# Fitting a minibinder to a ketosteroid isomerase-related protein

The site on this ketosteroid isomerase-related protein from Actinomycetes posed a mixed chemical problem. Its helices placed charged aspartates beside leucine and tyrosine, while its loops offered glycines, prolines and polar backbone groups. A binder had to cover nonpolar surface without stripping water from polar atoms and leaving them unpaired.

Target sequence: MSKTVDDNTPLAGANSPFFRIIKEGLDGLADGEDYYDLLAEDVVFEYLITVPGYPRRVEGRQGIIDLYSDYGDYVTLRSADNLHVHHDPRTSTVVLEYEVHGTSAVTGRPYDNRFVSVVTIKDRKVTHWRDYLDPIAVFDAQGWPQDRSS

Starting minibinder, 74 residues: MSAEERLLKALKRYLEKGNVKFINPIIIGYILINFGAERLMEEFAEKMEEYLDKDPEKLREVAKEYVKKFKEQR

Co-folded model of the target and the binder:
């Protein structure tokens, strides 16, 4: 799996709501025809607030491609909105606040999450991505542990 | 060892291999745990244990099978 995804690939494709809102937020600071194409080959991802079992760190663009390759089997994203952008050119850092909206493809429950992504850009590619998500949104969509104890 | 403990152990080993290619075993594994789907937890854990070391790429397709099984039980 080298690099190119079609325009309709869930999450990363050129037509995905996620790619669109990220591209809007980065405002031409990074080059790419899809989400994975925005990433440097040696990009580092950190998942600083996330759900149990999620990797805390992923190194390399290929690792991210692999991690999300079947995303659409689990979430159908309909839209993304509520973008707020904070750009610090001195550190080449863009902080993106945004929401995503969709449905769990497994449970049928609504999925409405909110993110802060701290993105570092060098040489027109994303080199670091530090991510904060709302775990409550994931549990609401995919189930809560306490639901089984009754 | 409970089905939940067995599956959590297998998911942890999958993550610790340092080459997690596909997130879908993680996602369905936690869904099964969160809904308390004990039979499916045990079955999926057995599949994880079977393929984890020798053919972890099969876990992508196994995970898809357990998504279907979970949806059918609902």
């Amino acid at each position: 799996m080298s690099k190119t995804v079609d325009d309709n690939t869930p999450l990363a494709g050129a037509n995905s709501p996620f790619f669109r809102i990220i591209k809007e937020g980065l405002d031409g600071l990074a080059d790419g025809e899809d989400y994975y194409d925005l990433l440097a080959e040696d990009v580092v991802f950190e998942y600083l607030i996330t759900v149990p079992g999620y990797p805390r760190r992923v190194e390399g663009r290929q690792g991210i491609i692999d991690l999300y390759s079947d995303y659409g089997d689990y979430v159908t994203l309909r839209s993304a909105d509520n973008l707020h952008v904070h750009h610090d050119p001195r550190t080449s850092t863009v902080v993106l606040e945004y929401e995503v909206h969709g449905t769990s493809a497994v449970t049928g429950r609504p999925y409405d999450n909110r993110f802060v992504s701290v993105v570092t850009i060098k040489d027109r590619k994303v080199t670091h991505w530090r991510d904060y998500l709302d775990p409550i949104a994931v549990f609401d969509a995919q189930g809560w542990p306490q639901d089984r104890s009754s | 060892m409970s089905a939940e403990e067995r599956l959590l152990k297998a998911l942890k080993r999958y993550l610790e291999k340092g080459n997690v290619k596909f997130i879908n075993p993680i996602i369905i594994g936690y869904i099964l745990i969160n809904f308390g789907a004990e039979r499916l937890m045990e079955e999926f854990a057995e599949k994880m244990e079977e393929y984890l070391d020798k053919d972890p790429e099969k876990l992508r397709e196994v995970a898809k099978e357990y998504v279907k099984k979970f949806k059918e039980q609902r």

All structures and binding outcomes described here came from computation, and none was measured. A script made each candidate by introducing replacements into the template, meaning the best design so far. Residues belong to the binder unless identified as the target's.

## The binder's helices

The first candidate combined I28V and F35A in helix 2. The starting template could not be placed reliably on the target, so its contacts were unknown. The pair ranked worse and was also unplaced, leaving no structural explanation.

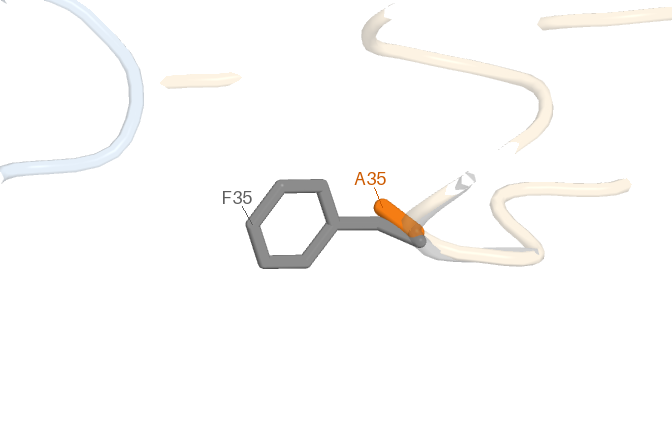
F35A, with the old binder laid onto the new pose, shows the old side chain in gray and the new in orange; target residues, blue in close-ups, were too distant to draw. The close-ups each come from a single predicted structure, whose polar contacts are dashed; the discussion ignores those that don't recur across predictions.

L15I in helix 1 and K21V in helix 2 came next. Predicted affinity decreased, and the pose stayed uncertain. Both new side chains branch near the backbone, which may have strained the helices.

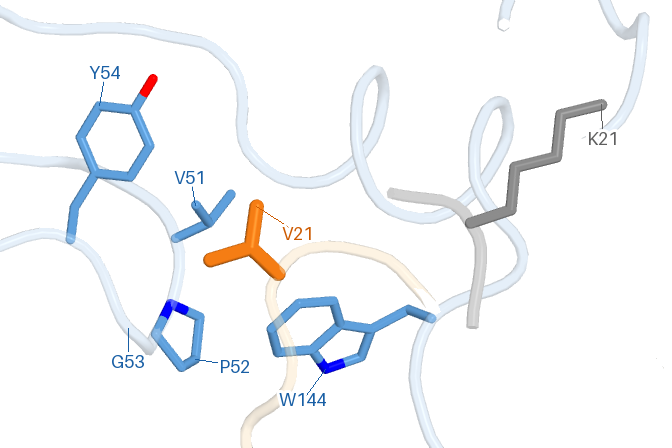
K21V, with the old binder laid onto the new pose, beside target Val51 to Tyr54 and Trp144.

N24Q lengthened an amide in helix 2, while Y30D exchanged a ring for an acid. Together they were expected to hurt, and no dependable contacts emerged to show why.

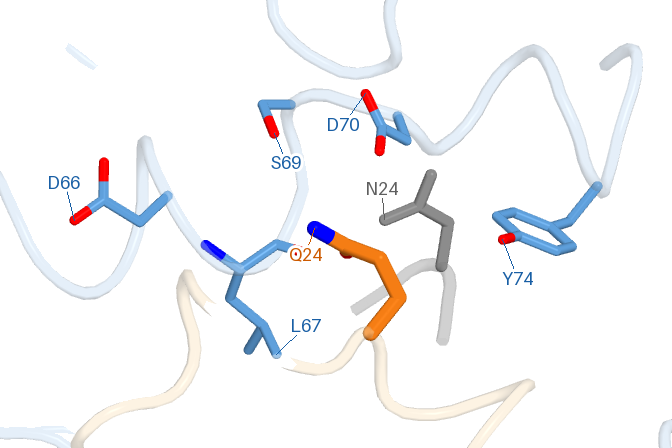
N24Q near target Asp66, Leu67, Asp70 and Tyr74.

E4D shortened an acid in helix 1, and R60E reversed a charge in helix 4. This candidate ranked worse, again without a settled pose. Extra negative charge may have suited the acidic site poorly.

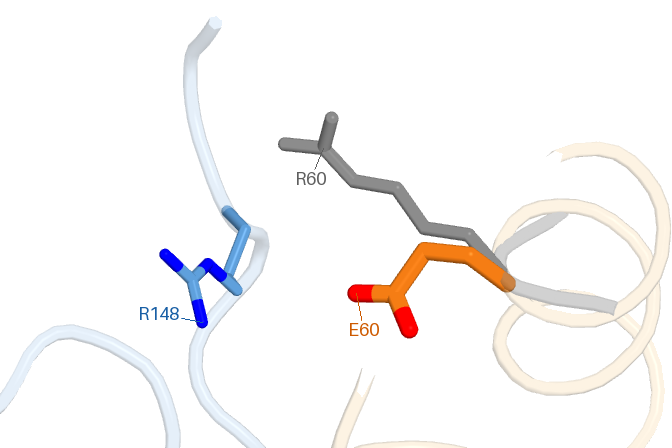
R60E near target Arg148, with the old binder laid onto the new pose.

I31M made a helix 2 side chain more flexible, and F70W enlarged a helix 4 ring. They were predicted to weaken binding, for reasons the uncertain placement could not reveal.

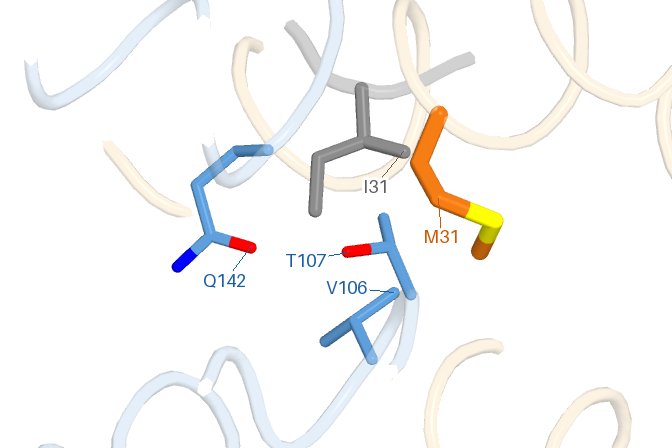
I31M near target Val106, Thr107 and Gln142.

## The target's acidic helix and neighboring loops

N24F, still on the starting template, replaced a small amide in helix 2 with an aromatic ring. Predicted affinity increased, and this became the template. The binder now had a credible pose, with Phe24 against target Asp70, Asp73 and Tyr74. The ring probably supplied a broad surface for the tyrosine and the aspartates' carbon atoms.

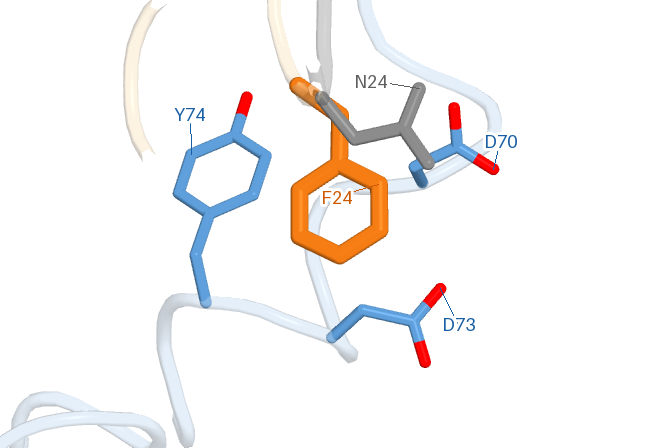
N24F beside target Asp70, Asp73 and Tyr74.

F35S removed a ring that lay against target Thr107, Arg109, Gly143 and Asp147. It ranked worse. The pose became uncertain, perhaps because serine was too short to engage those loops.

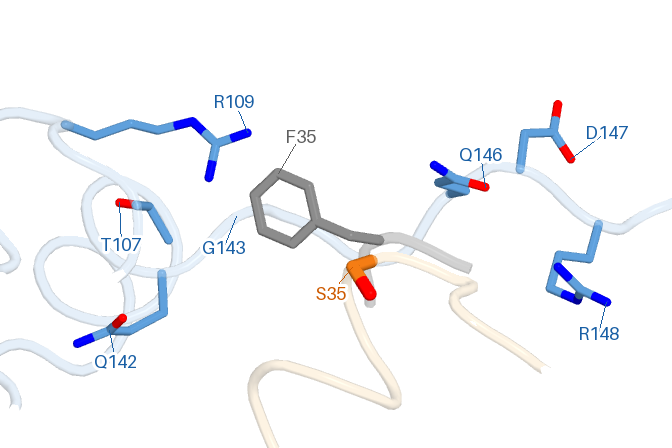
F35S near target Thr107, Arg109, Gly143 and Asp147.

K71F and R74V made the binder's tail end more hydrophobic. Lys71 had hydrogen-bonded to the backbone of target Ala105, while Arg74 grazed target Thr107. Predicted affinity fell sharply. No reliable pose remained; phenylalanine's inability to donate that hydrogen bond may have contributed.

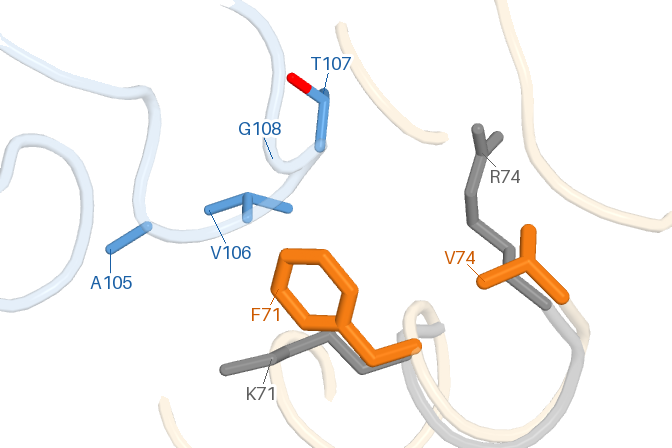
K71F and R74V, laid onto the earlier pose, near target Ala105 to Gly108.

F24Y added a hydroxyl to the ring touching target Asp70, Asp73 and Tyr74. This small addition was predicted to weaken binding greatly. The placement lost its certainty, suggesting that the hydroxyl lacked room or a suitable partner.

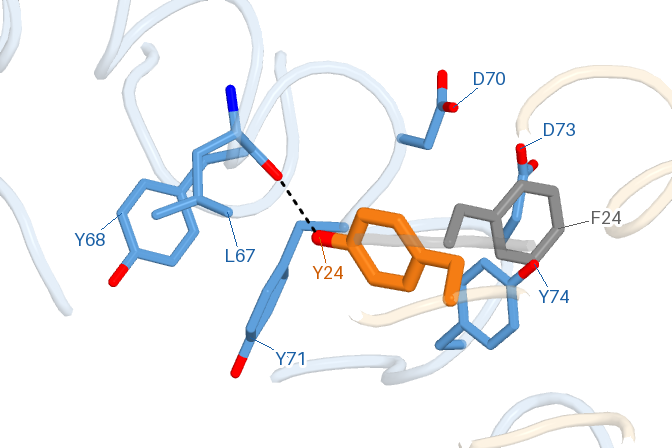
F24Y among target Leu67, Asp70, Tyr71, Asp73 and Tyr74.

E4Q and K64H altered two salt-bridging residues: Glu4 had paired with target Arg148, and Lys64 in helix 4 with target Asp73. The candidate ranked better, and both replacements were kept. Gln4 had no lasting contact, while His64 hydrogen-bonded to target Asp70 and touched target Asp73. Elsewhere, Ile23 gained a backbone hydrogen bond with target Leu67. The overall fit may have improved, but neither replacement could be credited alone.

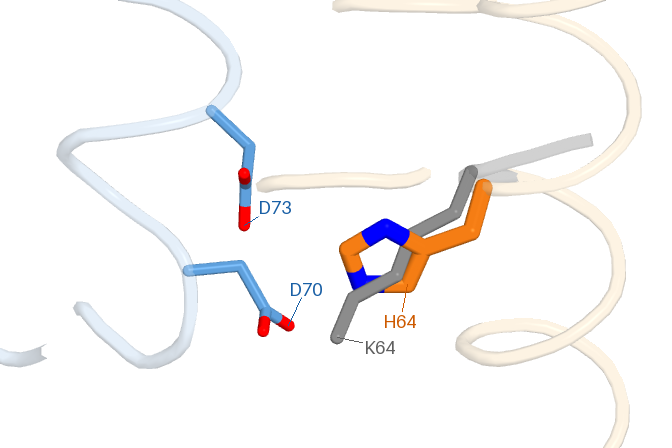
K64H beside target Asp70 and Asp73.

K21M and F35D changed opposite ends of helix 2. Lys21 had rested on target Asp66 and shared a backbone hydrogen bond with target Leu67; Phe35 met target Thr107, Arg109 and Gly143. The pair was expected to hurt badly, and its pose was unresolved. Removing a positive charge while adding a negative one plausibly increased repulsion from the site.

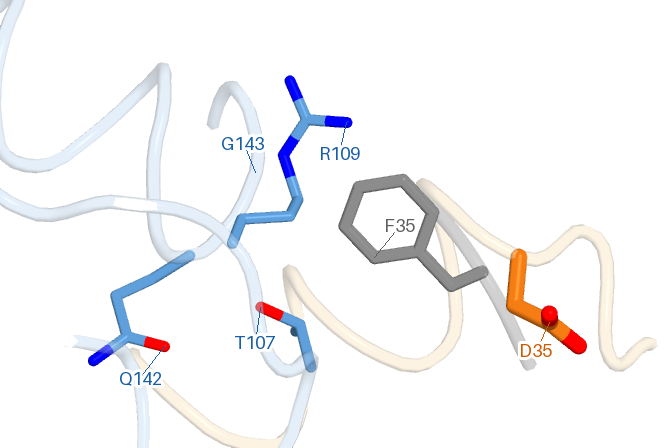
F35D, laid onto the earlier pose, near target Thr107, Arg109, Gln142 and Gly143.

## The target's loops around Gly53 and Val106

Y30F removed a hydroxyl and F70G an entire side chain. Tyr30 had touched target Val51 and Pro145 and hydrogen-bonded to the backbone of target Pro52, while Phe70 covered target Val106. The candidate ranked far worse and could not be placed confidently. The missing hydrogen bond, lost packing or glycine's loosening of helix 4 could each have mattered.

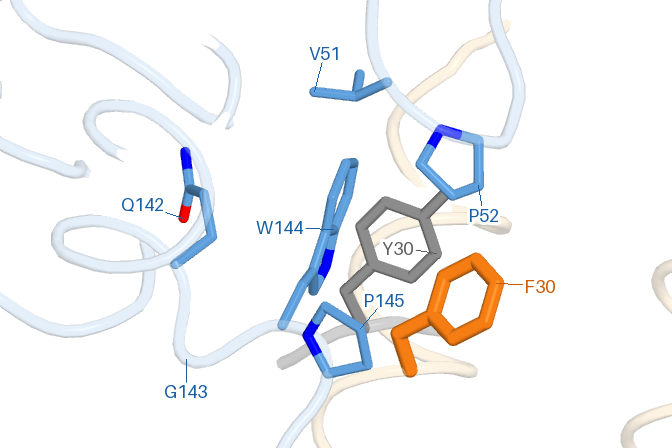
Y30F near target Val51, Pro52, Trp144 and Pro145.

L15E and V67A replaced a leucine touching target Gly53 and a valine touching target Val106. They were predicted to strengthen binding and entered the template. Glu15 retained its contact, whereas Ala67 only brushed its partner. The pose shifted, bringing Val20 against target Gly63, Asp66 and Leu67, while Lys21 lost its backbone hydrogen bond. The gain may have come from this reseating.

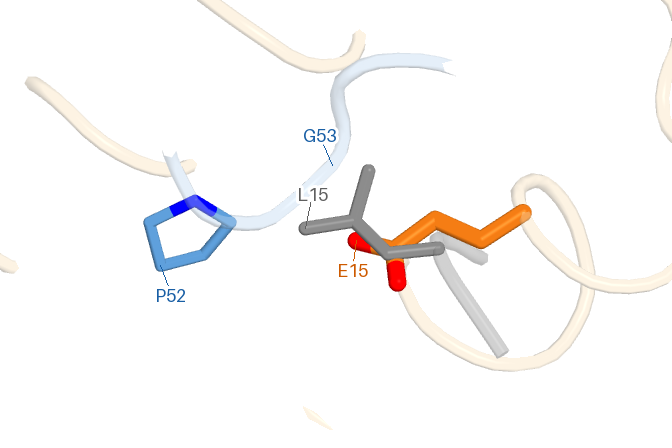
L15E beside target Pro52 and Gly53.

F70L and K71I put branched aliphatic side chains in helix 4. Both old residues had contacted target Val106, and Phe70 also reached target Thr107. A large decrease in predicted affinity followed, with no trustworthy pose. This loop may have preferred the broad ring and long lysine, although neither position was tested alone.

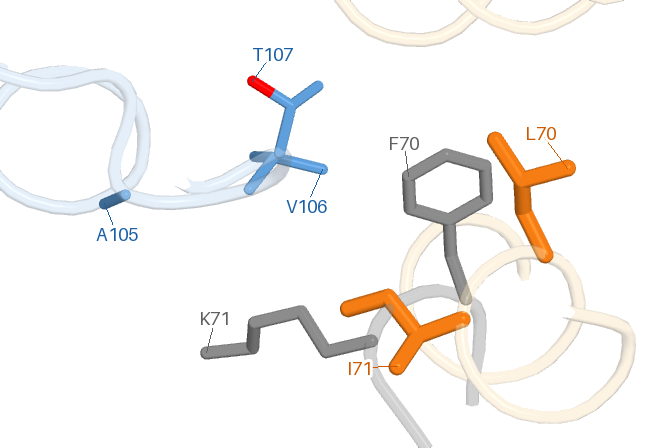
F70L and K71I near target Ala105, Val106 and Thr107.

## The target's aspartates and the loop around Gly143

H64K restored lysine where histidine now leaned on target Asp73. It was expected to help and was carried forward. Lys64 regained its salt bridge to that aspartate, and Val20 added contact with target Pro55. A full positive charge probably suited the acid better. The earlier gain with histidine could therefore have reflected E4Q, or a preference that changed with the pose.

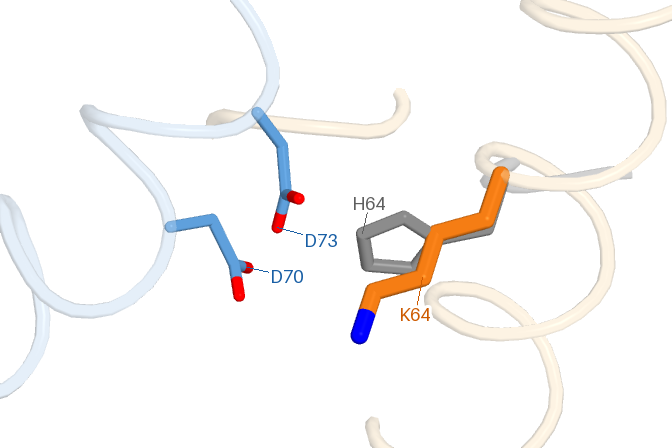
H64K beside target Asp70 and Asp73.

K21R was paired with N34Y. Lys21 had touched target Asp66, while Asn34 in helix 2 lay against target Gly143 and Trp144, hydrogen-bonding to the glycine's backbone and, through its own backbone, to target Gln146. Predicted affinity dropped steeply. Arg21 formed a salt bridge with target Asp66, but Tyr34 kept only packing against the glycine. The lost hydrogen bonds and lost packing elsewhere along helix 2 may have outweighed the new charge pair.

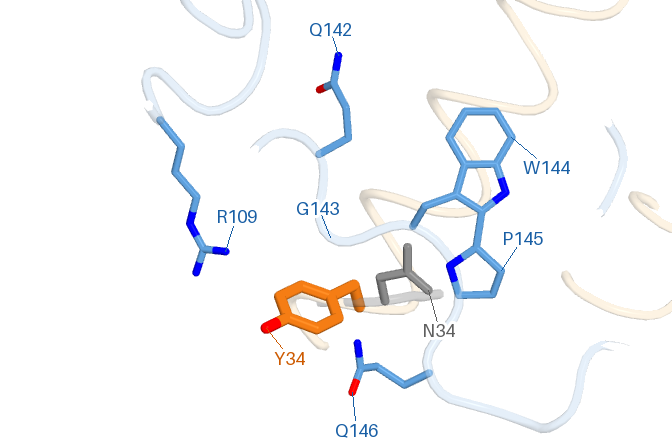
N34Y near target Arg109 and Gln142 to Gln146.

F24N returned the original amide to the position contacting target Asp70, Asp73 and Tyr74. It ranked far worse. Asn24 hydrogen-bonded to target Asp70 and Tyr74, but Val20 lost contacts with target Pro55, Gly63 and Asp66. Polar bonds apparently could not substitute for the way a nonpolar ring seated the helix.

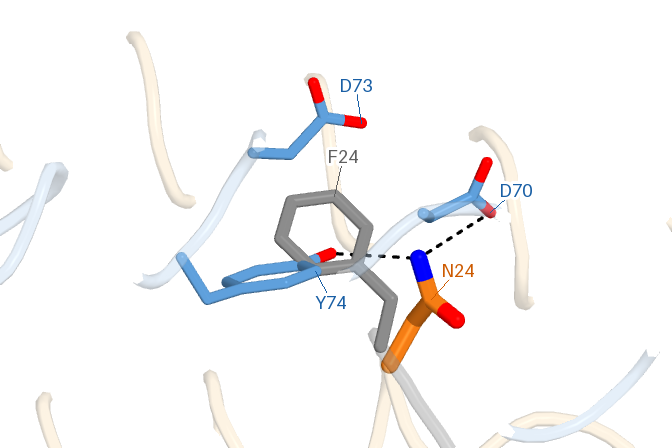
F24N beside target Asp70, Asp73 and Tyr74.

F35N and R74N introduced two amides. Phe35 had contacted target Thr107, Arg109, Gln142 and Gly143; Arg74 hydrogen-bonded to the backbone of target Thr107 but sat near the like charge of target Arg109. Predicted affinity increased, and both were retained. Asn35 hydrogen-bonded to the backbone of target Gln142, while Asn74 had no persistent partner. Relief of repulsion may have helped, as may an amide donor that alanine, serine and aspartate had not offered at position 35.

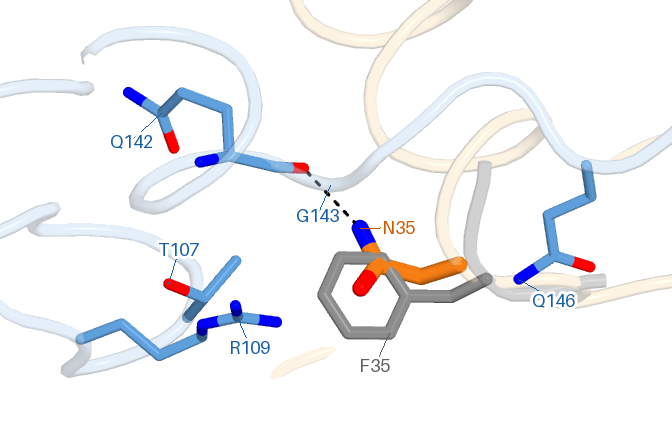
F35N near target Thr107, Arg109, Gln142 and Gly143.

K21Q and F24R replaced the lysine on target Asp66 and the ring on target Asp70, Asp73 and Tyr74. Binding was predicted to weaken markedly. Gln21 kept its contact, and Arg24 formed a salt bridge with target Asp70, bonded to the backbone of target Leu67 and touched target Tyr74. Ile27, however, lost that tyrosine. Charge pairing seemingly did not compensate for altered packing, though K21Q may have shared the blame.

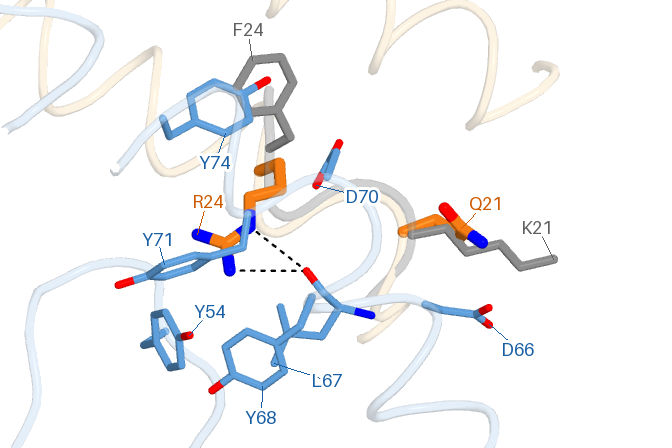
F24R and K21Q among target Asp66, Leu67, Asp70 and Tyr74.

## The whole interface

The best design was the template produced by F35N and R74N, which also carried E4Q, L15E, N24F and V67A. It ranked far better than the start and had a confidently predicted interface.

Final sequence: MSAQERLLKALKRYEEKGNVKFIFPIIIGYILINNGAERLMEEFAEKMEEYLDKDPEKLREVAKEYAKKFKEQN

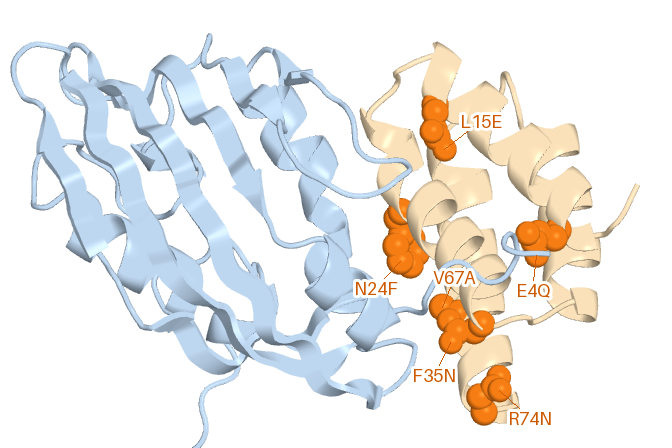
The final complex, with the target pale blue, the binder pale orange and side chains differing from the start as orange spheres.

The predictions favored a largely hydrophobic face on helix 2, with the clearest evidence for phenylalanine at position 24 against target Asp70, Asp73 and Tyr74. Around it, Val20 and Ile23 covered target Leu67, Ile27 met target Tyr74, Ile26 and Tyr30 lay on target Gly53, and Ile31 reached target Val106.

At the edges, the favored design used small amides, Asn34 and Asn35, to bond to the backbone of target Gly143 and Gln142. Helix 4 supplied positive charges, Arg60 and Lys64, for target Asp70 and Asp73, and the Phe70 ring for target Val106 and Thr107.

The predictions argued against tyrosine or asparagine at position 24 and serine at 35. With less certainty, because the replacements came in pairs, they disfavored arginine at 24, a bulky ring at 34, an acid at 35, and giving up Lys21, Tyr30, Phe70 or Lys71. New salt bridges and hydrogen bonds were a poor trade when the central ring was lost.